# Reading an Acidic, Greasy Groove: A Nanobody Against an RCK Domain

Our target is an RCK N-terminal domain-containing protein from Fusobacterium, and our binder is a nanobody. The site is mostly helical and sets a mixed chemical problem. Leucines and an isoleucine (L61, L65, L86, I93) offer grease, while glutamates (E58, E62, E66, E89, E92) sit among them, with lysines (K63, K69, K85, K96) close by. A binder has to feed the grease without mishandling the charge.

Target sequence: MQEKIKVLTIGDYKDSTLENYFKDNENIEFLELALNENTEKLNNKLSNRNVVFLRSNENNLEKLLEIGKALKEKEIITVTILEEKLVIENKEILEKSFNTIFPVTKKDNVENLLLELLKTIDNIVFGVCYINLD

Starting binder sequence: QVQLVESGGGLVQAGGSLRLSCVVSGSIDGSYRMGWYRQAPGKQRELVAAIFSLGTTFYVDSVKGRFTISKDNAKKTVYLQMNSLKPEDTADYFCNLLIFDGGITSVWGQGTQVTVSS

A model of the two together, with the target as the first chain:
């Protein structure tokens, strides 16, 4: 179960809040890929047992789609969070790159939703359980 | 303000070819995606092909290998080359532009009719 969740940042990204929140977490690994790199740089770090949350600045949507498609073709589960209008206008394109897309109404909500999703998954999947689950 | 004008539609026999054009008026700053959509009578509008500002292309499975999307940046024009046309390709074809510039701006053209006879 360790490191089954990856957060892959593509290009420069100005928000480090998630990395700081999860810095001591053993279940979530943060990875980076520069705009001039491809998924081959990640071959030793990703497998079809992983769920990968991909994020980028909006200006890098084209690269985000390229990387998402390459990972999805390797049967790696790919997830992203995008502004709702982007999702509506590009549904068929996005489906080639992502297994799951979480739409948000404002661009600023992307990081907040990602934080809440990661917290929820961490608590449900990797949390300490008592004899019964509640 | 950005506007899109499609042209190149018409009547063609099955197996024939057509080339659609979408001319962009106005300025496009930043990243964008141009898409060709089609809508047959009684059906929802569906994406056919798309091209991004850096040249990445996408095609739906039903047209892959037959249709080619391309662009000419100097002419601000996006093309859809449609080969090996089938009666199932009969539809109104629409050009759509998405601009990623601090927000998301979507612009549609008026459409151009393609009719493929058997």
């Amino acid at each position: 179960m360790q490191e089954k969740i990856k957060v892959l940042t593509i290009g420069d990204y100005k928000d480090s809040t998630l990395e700081n929140y999860f810095k001591d977490n053993e279940n979530i690994e943060f990875l980076e890929l520069a705009l001039n790199e491809n998924t081959e740089k990640l071959n030793n770090k990703l497998s079809n047992r992983n769920v990968v949350f991909l994020r980028s600045n909006e200006n890098n949507l084209e690269k985000l789609l390229e990387i998402g498609k390459a990972l999805k073709e390797k049967e790696i589960i790919t997830v992203t969070i995008l502004e709702e209008k982007l999702v509506i206008e590009n549904k068929e394109i996005l489906e080639k790159s992502f297994n799951t897309i979480f739409p948000v109404t404002k661009k600023d909500n992307v990081e907040n939703l990602l934080l809440e999703l990661l917290k929820t998954i961490d608590n449900i999947v990797f949390g300490v359980c008592y004899i019964n689950l509640d | 303000q950005v506007q899109l004008v499609e042209s190149g539609g018409g009547l063609v026999q099955a197996g024939g070819s057509l080339r659609l054009s979408c001319v962009v008026s106005g300025s496009i700053d930043g990243s964008y995606r141009m898409g060709w959509y089609r809508q047959a009578p009684g059906k929802q509008r569906e994406l056919v092909a798309a091209i991004f500002s850096l040249g990445t292309t996408f095609y739906v499975d039903s047209v892959k290998g037959r249709f080619t999307i391309s662009k000419d940046n100097a002419k601000k024009t996006v093309y859809l080359q449609m080969n090996s046309l089938k009666p199932e390709d009969t539809a109104d074809y629409f050009c759509n532009l998405l601009i990623f510039d601090g927000g998301i701006t979507s612009v549609w053209g008026q459409g151009t009719q393609v009719t493929v006879s058997s």

A caution before we begin: every structure here is a computed model, and every verdict on binding is judged from those models, not from a measurement.

In the starting model, CDR2 of the binder lies along target E62, L65 and I93, CDR3 covers L61, L86 and E89, and R33 in CDR1 reaches E89 and N90. Each round edits the working design, and an edit is carried forward only if the result is predicted to be better.

## Round 1: F52R/G55N/I104Y

Two edits fall in CDR2 and one in CDR3. F52 packs against target E62, L65 and I93. G55 gives a backbone hydrogen bond to E62. I104 rests on E83, K85 and L86. What happens if we change all three?

Modeling suggests that, upon F52R/G55N/I104Y, the binder loses affinity for the target. The working design stays as it was. The new side chains have no reliable modelled placement, so contacts can't explain the result. One plausible factor is that charged arginine replaces an aromatic ring beside L65 and I93.

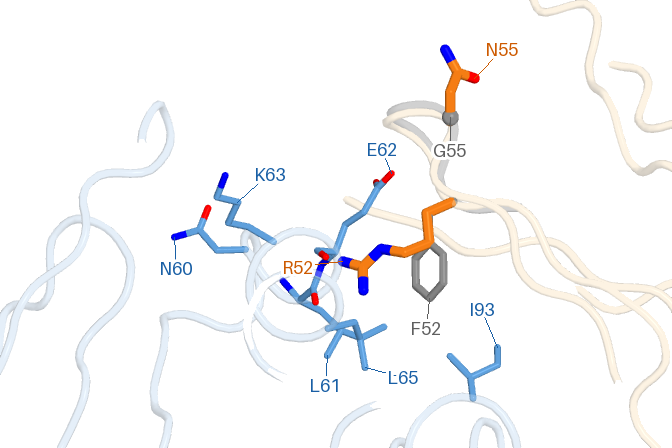
F52R and G55N near target residues L61, E62, L65 and I93, with the variant laid onto the earlier design's pose; old side chains are gray, new ones orange and target residues blue. The close-ups each come from a single predicted structure, whose polar contacts are dashed; a bond that most other predictions lack is treated as absent in the text.

## Round 2: G55R/T56K/S106D

G55 and T56 both hydrogen-bond to target E62 through their backbones, and T56 adds a side-chain hydrogen bond and packing there. In CDR3, S106 hydrogen-bonds to E89. The edits bring in two positive charges and one negative.

G55R/T56K/S106D is, by prediction, a loss for binding, and nothing is carried forward. The model doesn't settle on a pose. The basic residues might have suited E62, but aspartate opposite E89 would set acid against acid, which may contribute.

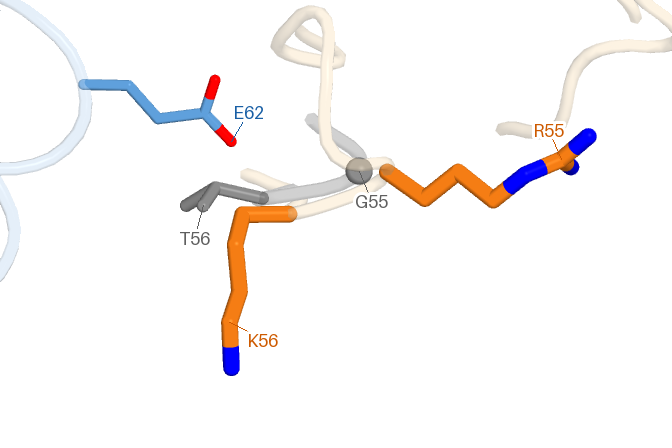
T56K and G55R beside target E62, with the variant laid onto the earlier design's pose.

## Round 3: F58I/L98F/S106A

F58, in CDR2, packs on target E92, I93 and K96. L98 in CDR3 packs on E89, and S106 is the serine we just met. So one aromatic leaves, another arrives, and a hydroxyl disappears.

The model says F58I/L98F/S106A weakens the interface with the target, so we keep the earlier residues. No trustworthy new contacts emerge. Alanine's side chain can't replace serine's hydrogen bond to E89, a possible part of the cost, but three edits moved together.

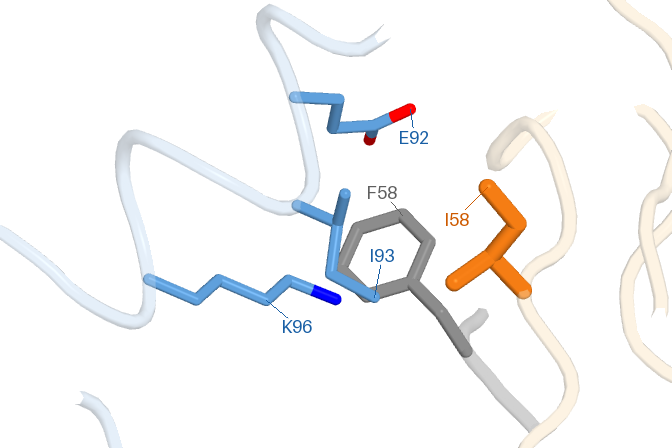
F58I near target residues E92, I93 and K96.

## Round 4: F58G

Now F58 alone, the ring over E92, I93 and K96. Glycine removes the side chain entirely.

Here's my read on F58G: probably a loss in affinity. F58 stays. The predicted pose is uncertain, but this is a single edit, so the predicted cost belongs to this position. The likely reason is simple: glycine has no side chain to cover I93.

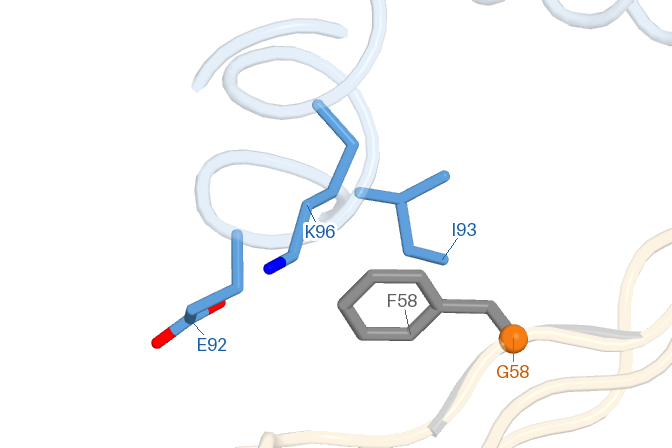
F58G near target residues E92, I93 and K96, with the variant laid onto the earlier design's pose.

## Round 5: S31Y/G55R/T56I

S31, in CDR1, uses its side chain to hydrogen-bond to the backbone of target N59. G55 and T56 are the pair at E62. The edits make S31 large and aromatic, G55 charged and T56 greasy.

Against the target, the S31Y/G55R/T56I variant is predicted to perform worse than the working design, which carries on unchanged. Again, the model offers no dependable contacts. Isoleucine can't make threonine's side-chain hydrogen bond to E62, which may matter, though the edits can't be separated.

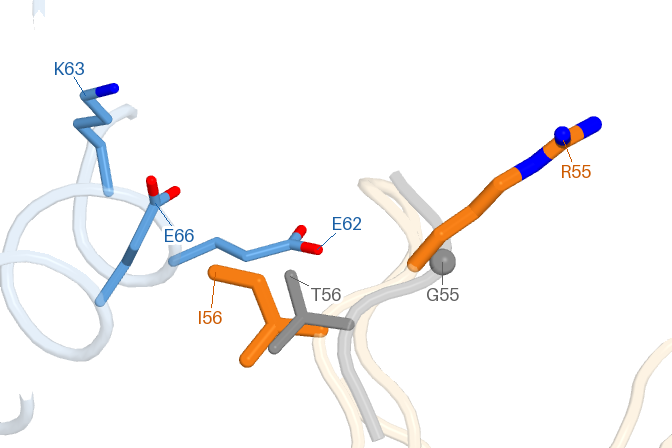
T56I and G55R near target residues E62, K63 and E66, with the variant laid onto the earlier design's pose.

## Round 6: S31L

S31 again, this time by itself. The question is whether a greasy side chain can stand in for a small polar one beside N59.

S31L within the binding region of the binder is predicted to disfavor binding to the target. Serine remains. The placement of the new side chain is unclear, but leucine has no polar group with which to keep the hydrogen bond to N59's backbone, and that is the likeliest reason.

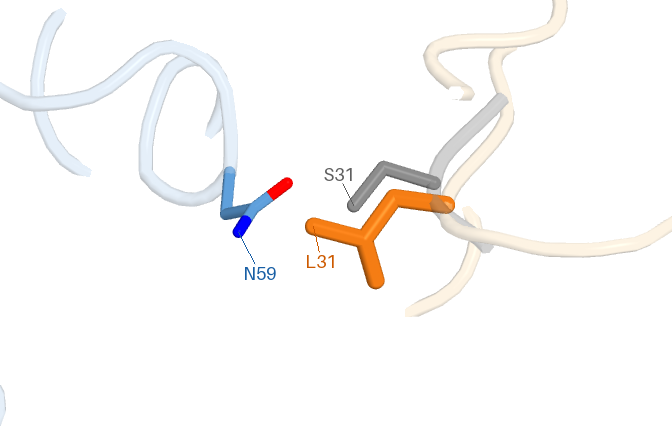
S31L near target residue N59.

## Round 7: L54A/T56Y/I104S

L54 in CDR2 packs on target E62 and hydrogen-bonds to it through its backbone. T56 holds E62 by backbone and side chain. I104 packs on E83, K85 and L86. Two side chains shrink, and one becomes a large aromatic.

Modeling suggests that, upon L54A/T56Y/I104S, the binder gains a great deal of affinity for the target. All three edits join the working design. A54 and Y56 keep their backbone hydrogen bonds to E62, while Y56 now also packs on L65, E66 and K69. S104 and G103 make backbone hydrogen bonds to K85, and S106 loses its bond to E89. Tyrosine's broader reach is a reasonable explanation, but credit stays with the group.

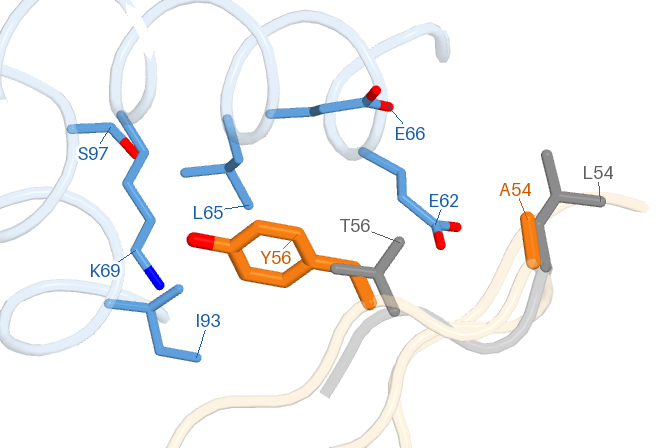
T56Y and L54A near target residues E62, L65, E66 and K69.

## Round 8: S53K/A54R/L98Y

S53 only grazes target E62. A54 holds E62 by its backbone alone. L98 packs on E89. The edits add two positive charges in CDR2 and an aromatic in CDR3.

S53K/A54R/L98Y is a predicted gain for binding, and all three are carried forward. K53 still makes only slight contact with E62. R54 keeps the backbone hydrogen bond and adds packing on E62; Y98 still packs on E89. G103 gives up its bond to K85. Basic side chains near a glutamate make sense by charge, though no single edit can claim the gain.

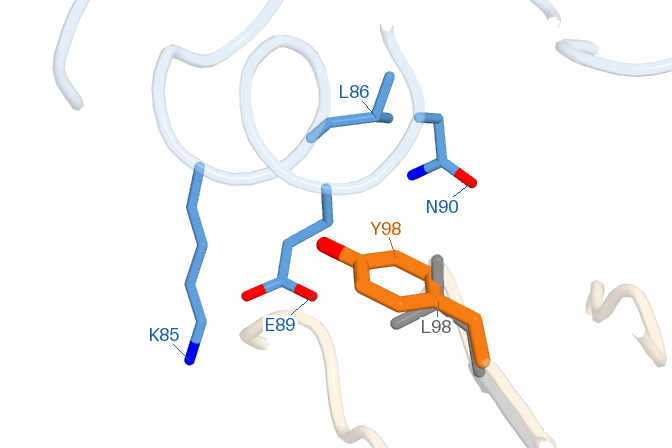
L98Y near target residues K85, L86, E89 and N90.

## Round 9: F52V/F100Q/D101L

F52 packs on target E62, L65 and I93, and F100 in CDR3 packs on L61 and L86. D101 sits near E58, an unfavorable pairing of like charges. Losing that aspartate might look attractive.

The model says F52V/F100Q/D101L greatly weakens the interface with the target. None of it is kept. No firm pose comes back, but two aromatic rings leave greasy surroundings at once, which could outweigh any relief at E58.

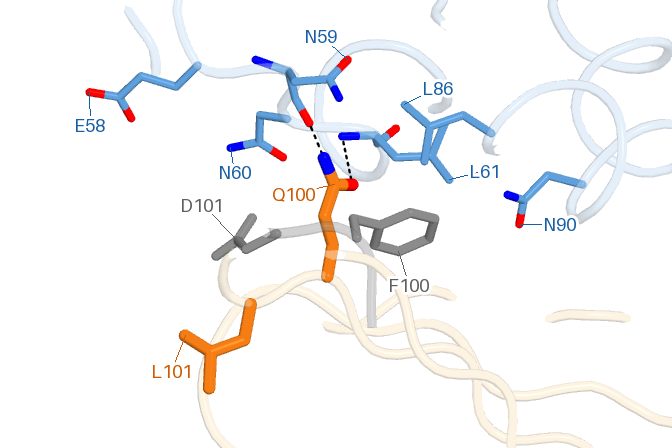
F100Q and D101L near target residues E58, N59, L61 and L86.

## Round 10: S31G/Y56N/Y98D

S31 bonds to N59's backbone, Y56 spreads over target E62, L65, E66 and K69, and Y98 packs on E89. The replacements are smaller, and one is acidic.

Here's my read on S31G/Y56N/Y98D: probably a large loss in affinity. The working design holds. G31 has no steady target contact. N56 hydrogen-bonds to E62 and E66 but no longer packs on L65 or K69. D98 bonds to N90 yet sits near E89, where like charges should repel. So new hydrogen bonds don't appear to make up for what goes missing.

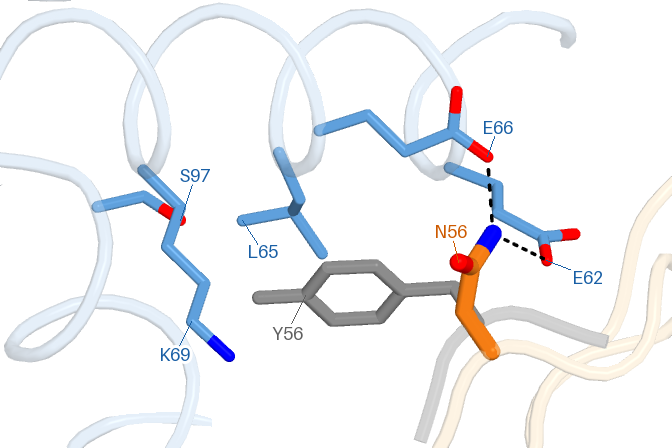
Y56N near target residues E62, L65, E66 and K69.

## Round 11: S31N/Y56T/F100Y

The same S31 and Y56, plus F100, which packs on target L61 and L86. Here every replacement can still hydrogen-bond through its side chain.

Against the target, the S31N/Y56T/F100Y variant is predicted to perform on par with the working design, so we don't adopt it. N31 keeps the bond to N59's backbone, and Y100 still packs on L61 and L86. T56 bonds to E62 but gives up L65, E66 and K69. Gains and costs may be cancelling out; this round can't tell us which is which.

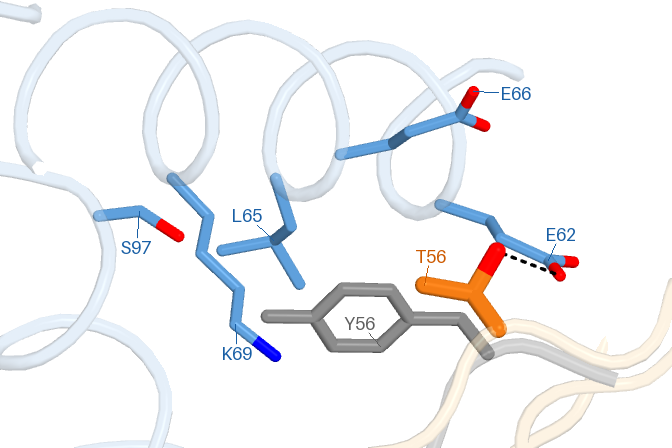
Y56T near target residues E62, L65, E66 and K69.

## Round 12: R33H/T57E/Y98Q

R33 hydrogen-bonds to target N90, Y98 packs on E89, and T57 has no steady contact. The edits trade arginine for histidine, add an acid and remove an aromatic.

R33H/T57E/Y98Q within the binding region of the binder is predicted to disfavor binding to the target strongly. All three positions revert. The contacts are unresolved, but an added acid is a poor prospect on a glutamate-rich surface.

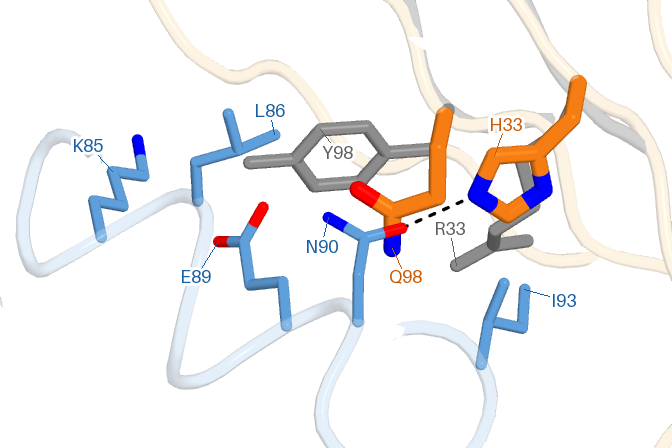
Y98Q and R33H near target residues L86, E89, N90 and I93.

## Round 13: Y56D

One edit, at the tyrosine that covers E62, L65, E66 and K69.

Modeling suggests that, upon Y56D, the binder loses a great deal of affinity for the target. Tyrosine stays. D56 has no steady contact, and new hydrogen bonds from Y37 to E89's backbone and from S106 to E89 don't rescue the prediction. Aspartate is small and negative, a likely mismatch beside E62 and E66.

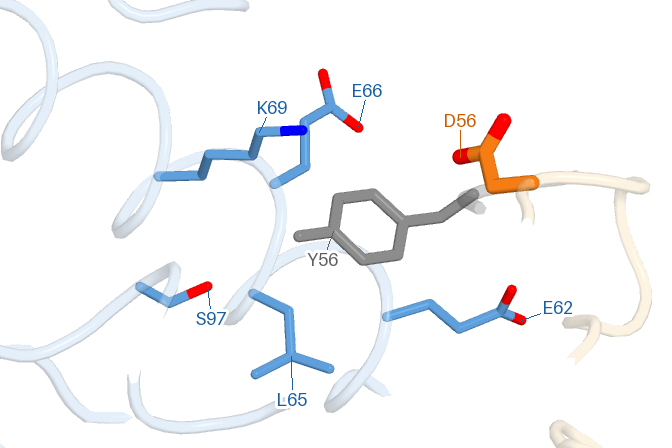
Y56D near target residues E62, L65, E66 and K69.

## Round 14: R33H/R54E/Y98W

R33 bonds to N90, R54 packs on target E62 and bonds to it by backbone, and Y98 packs on E89. Histidine returns at 33, R54 reverses its charge, and Y98 becomes a larger aromatic.

R33H/R54E/Y98W is, by prediction, a heavy loss for binding, and the working design is untouched. No dependable pose appears. Glutamate facing E62 is the plainest suspect, though not an isolated one.

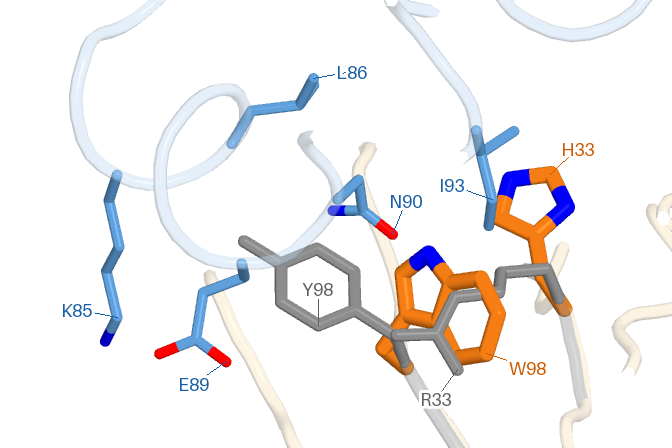
Y98W and R33H near target residues L86, E89, N90 and I93, with the variant laid onto the earlier design's pose.

## Round 15: F52I/G55L/F58N

All in CDR2: F52 over E62, L65 and I93; G55 with its backbone bond to E62; F58 over E92, I93 and K96.

The model says F52I/G55L/F58N severely weakens the interface with the target. The original trio remains. New contacts can't be read with confidence, but both aromatics near I93 are gone, and asparagine is a polar swap at a greasy spot.

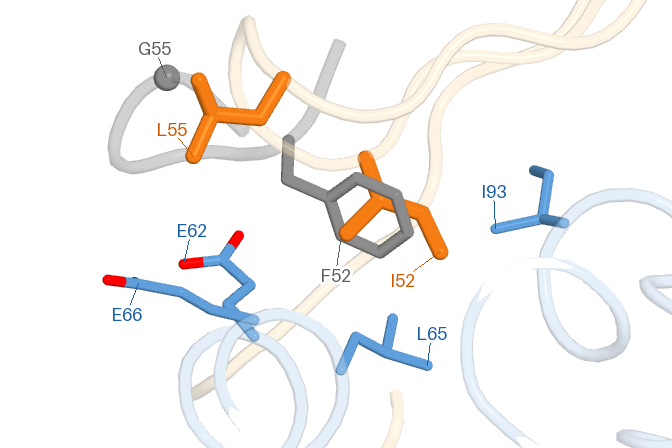
F52I and G55L near target residues E62, L65 and I93.

## Round 16: F100Y

F100 packs on target L61 and L86. This edit, seen earlier in company, now stands alone and adds just a hydroxyl.

Here's my read on F100Y: probably a gain in affinity. Y100 joins the working design. It keeps L61 and L86 and adds packing on N59. A ring with a polar edge plausibly suits grease beside an asparagine. Since round 11 only broke even, S31N and Y56T together probably cost something there.

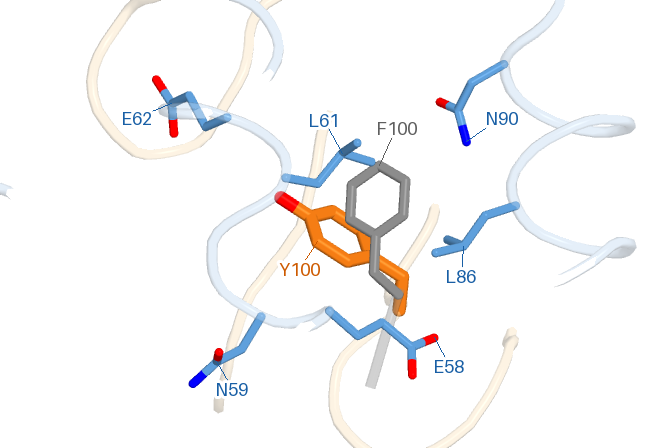
F100Y near target residues N59, L61 and L86.

## The best design

The design from round 16 is the best overall, predicted to be far better than the start, with a confidently modelled interface.

Final binder sequence: QVQLVESGGGLVQAGGSLRLSCVVSGSIDGSYRMGWYRQAPGKQRELVAAIFKRGYTFYVDSVKGRFTISKDNAKKTVYLQMNSLKPEDTADYFCNLYIYDGGSTSVWGQGTQVTVSS

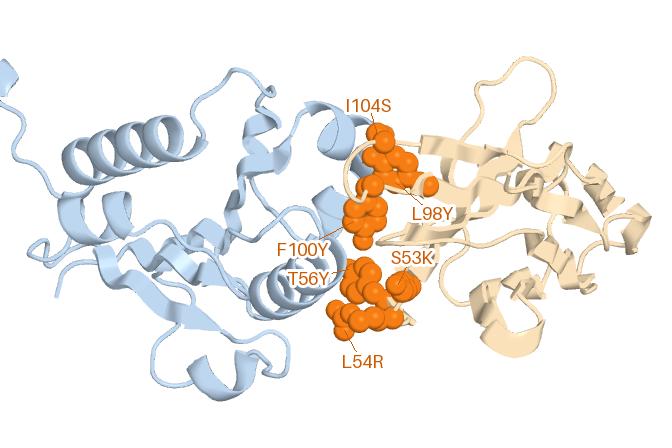
The whole final complex, with the target pale blue, the binder pale orange and side chains that differ from the start shown as orange spheres.

## What this target wants from a binder

The predictions favor aromatic rings over the grease. F58 should stay: removing its side chain alone is costly. F52 looks similar, though its replacements were always tested in company. At 100, tyrosine beats phenylalanine on its own.

At 56, they favor tyrosine reaching across E62, L65, E66 and K69, and clearly disfavor aspartate. At 98, tyrosine arrived within a winning group, so its own share is unknown.

At 31, keep a small polar residue that can bond to N59's backbone; leucine alone is predicted to hurt. Keep R33 for E89 and N90, and G55 for its backbone bond to E62, more tentatively, since their replacements failed only in groups. R54, modelled in a salt bridge with E62, fits the charge, but it too came with partners.

Above all, avoid placing acids against E62, E66 and E89, and don't trade greasy contact for a hydrogen bond and assume the exchange is even.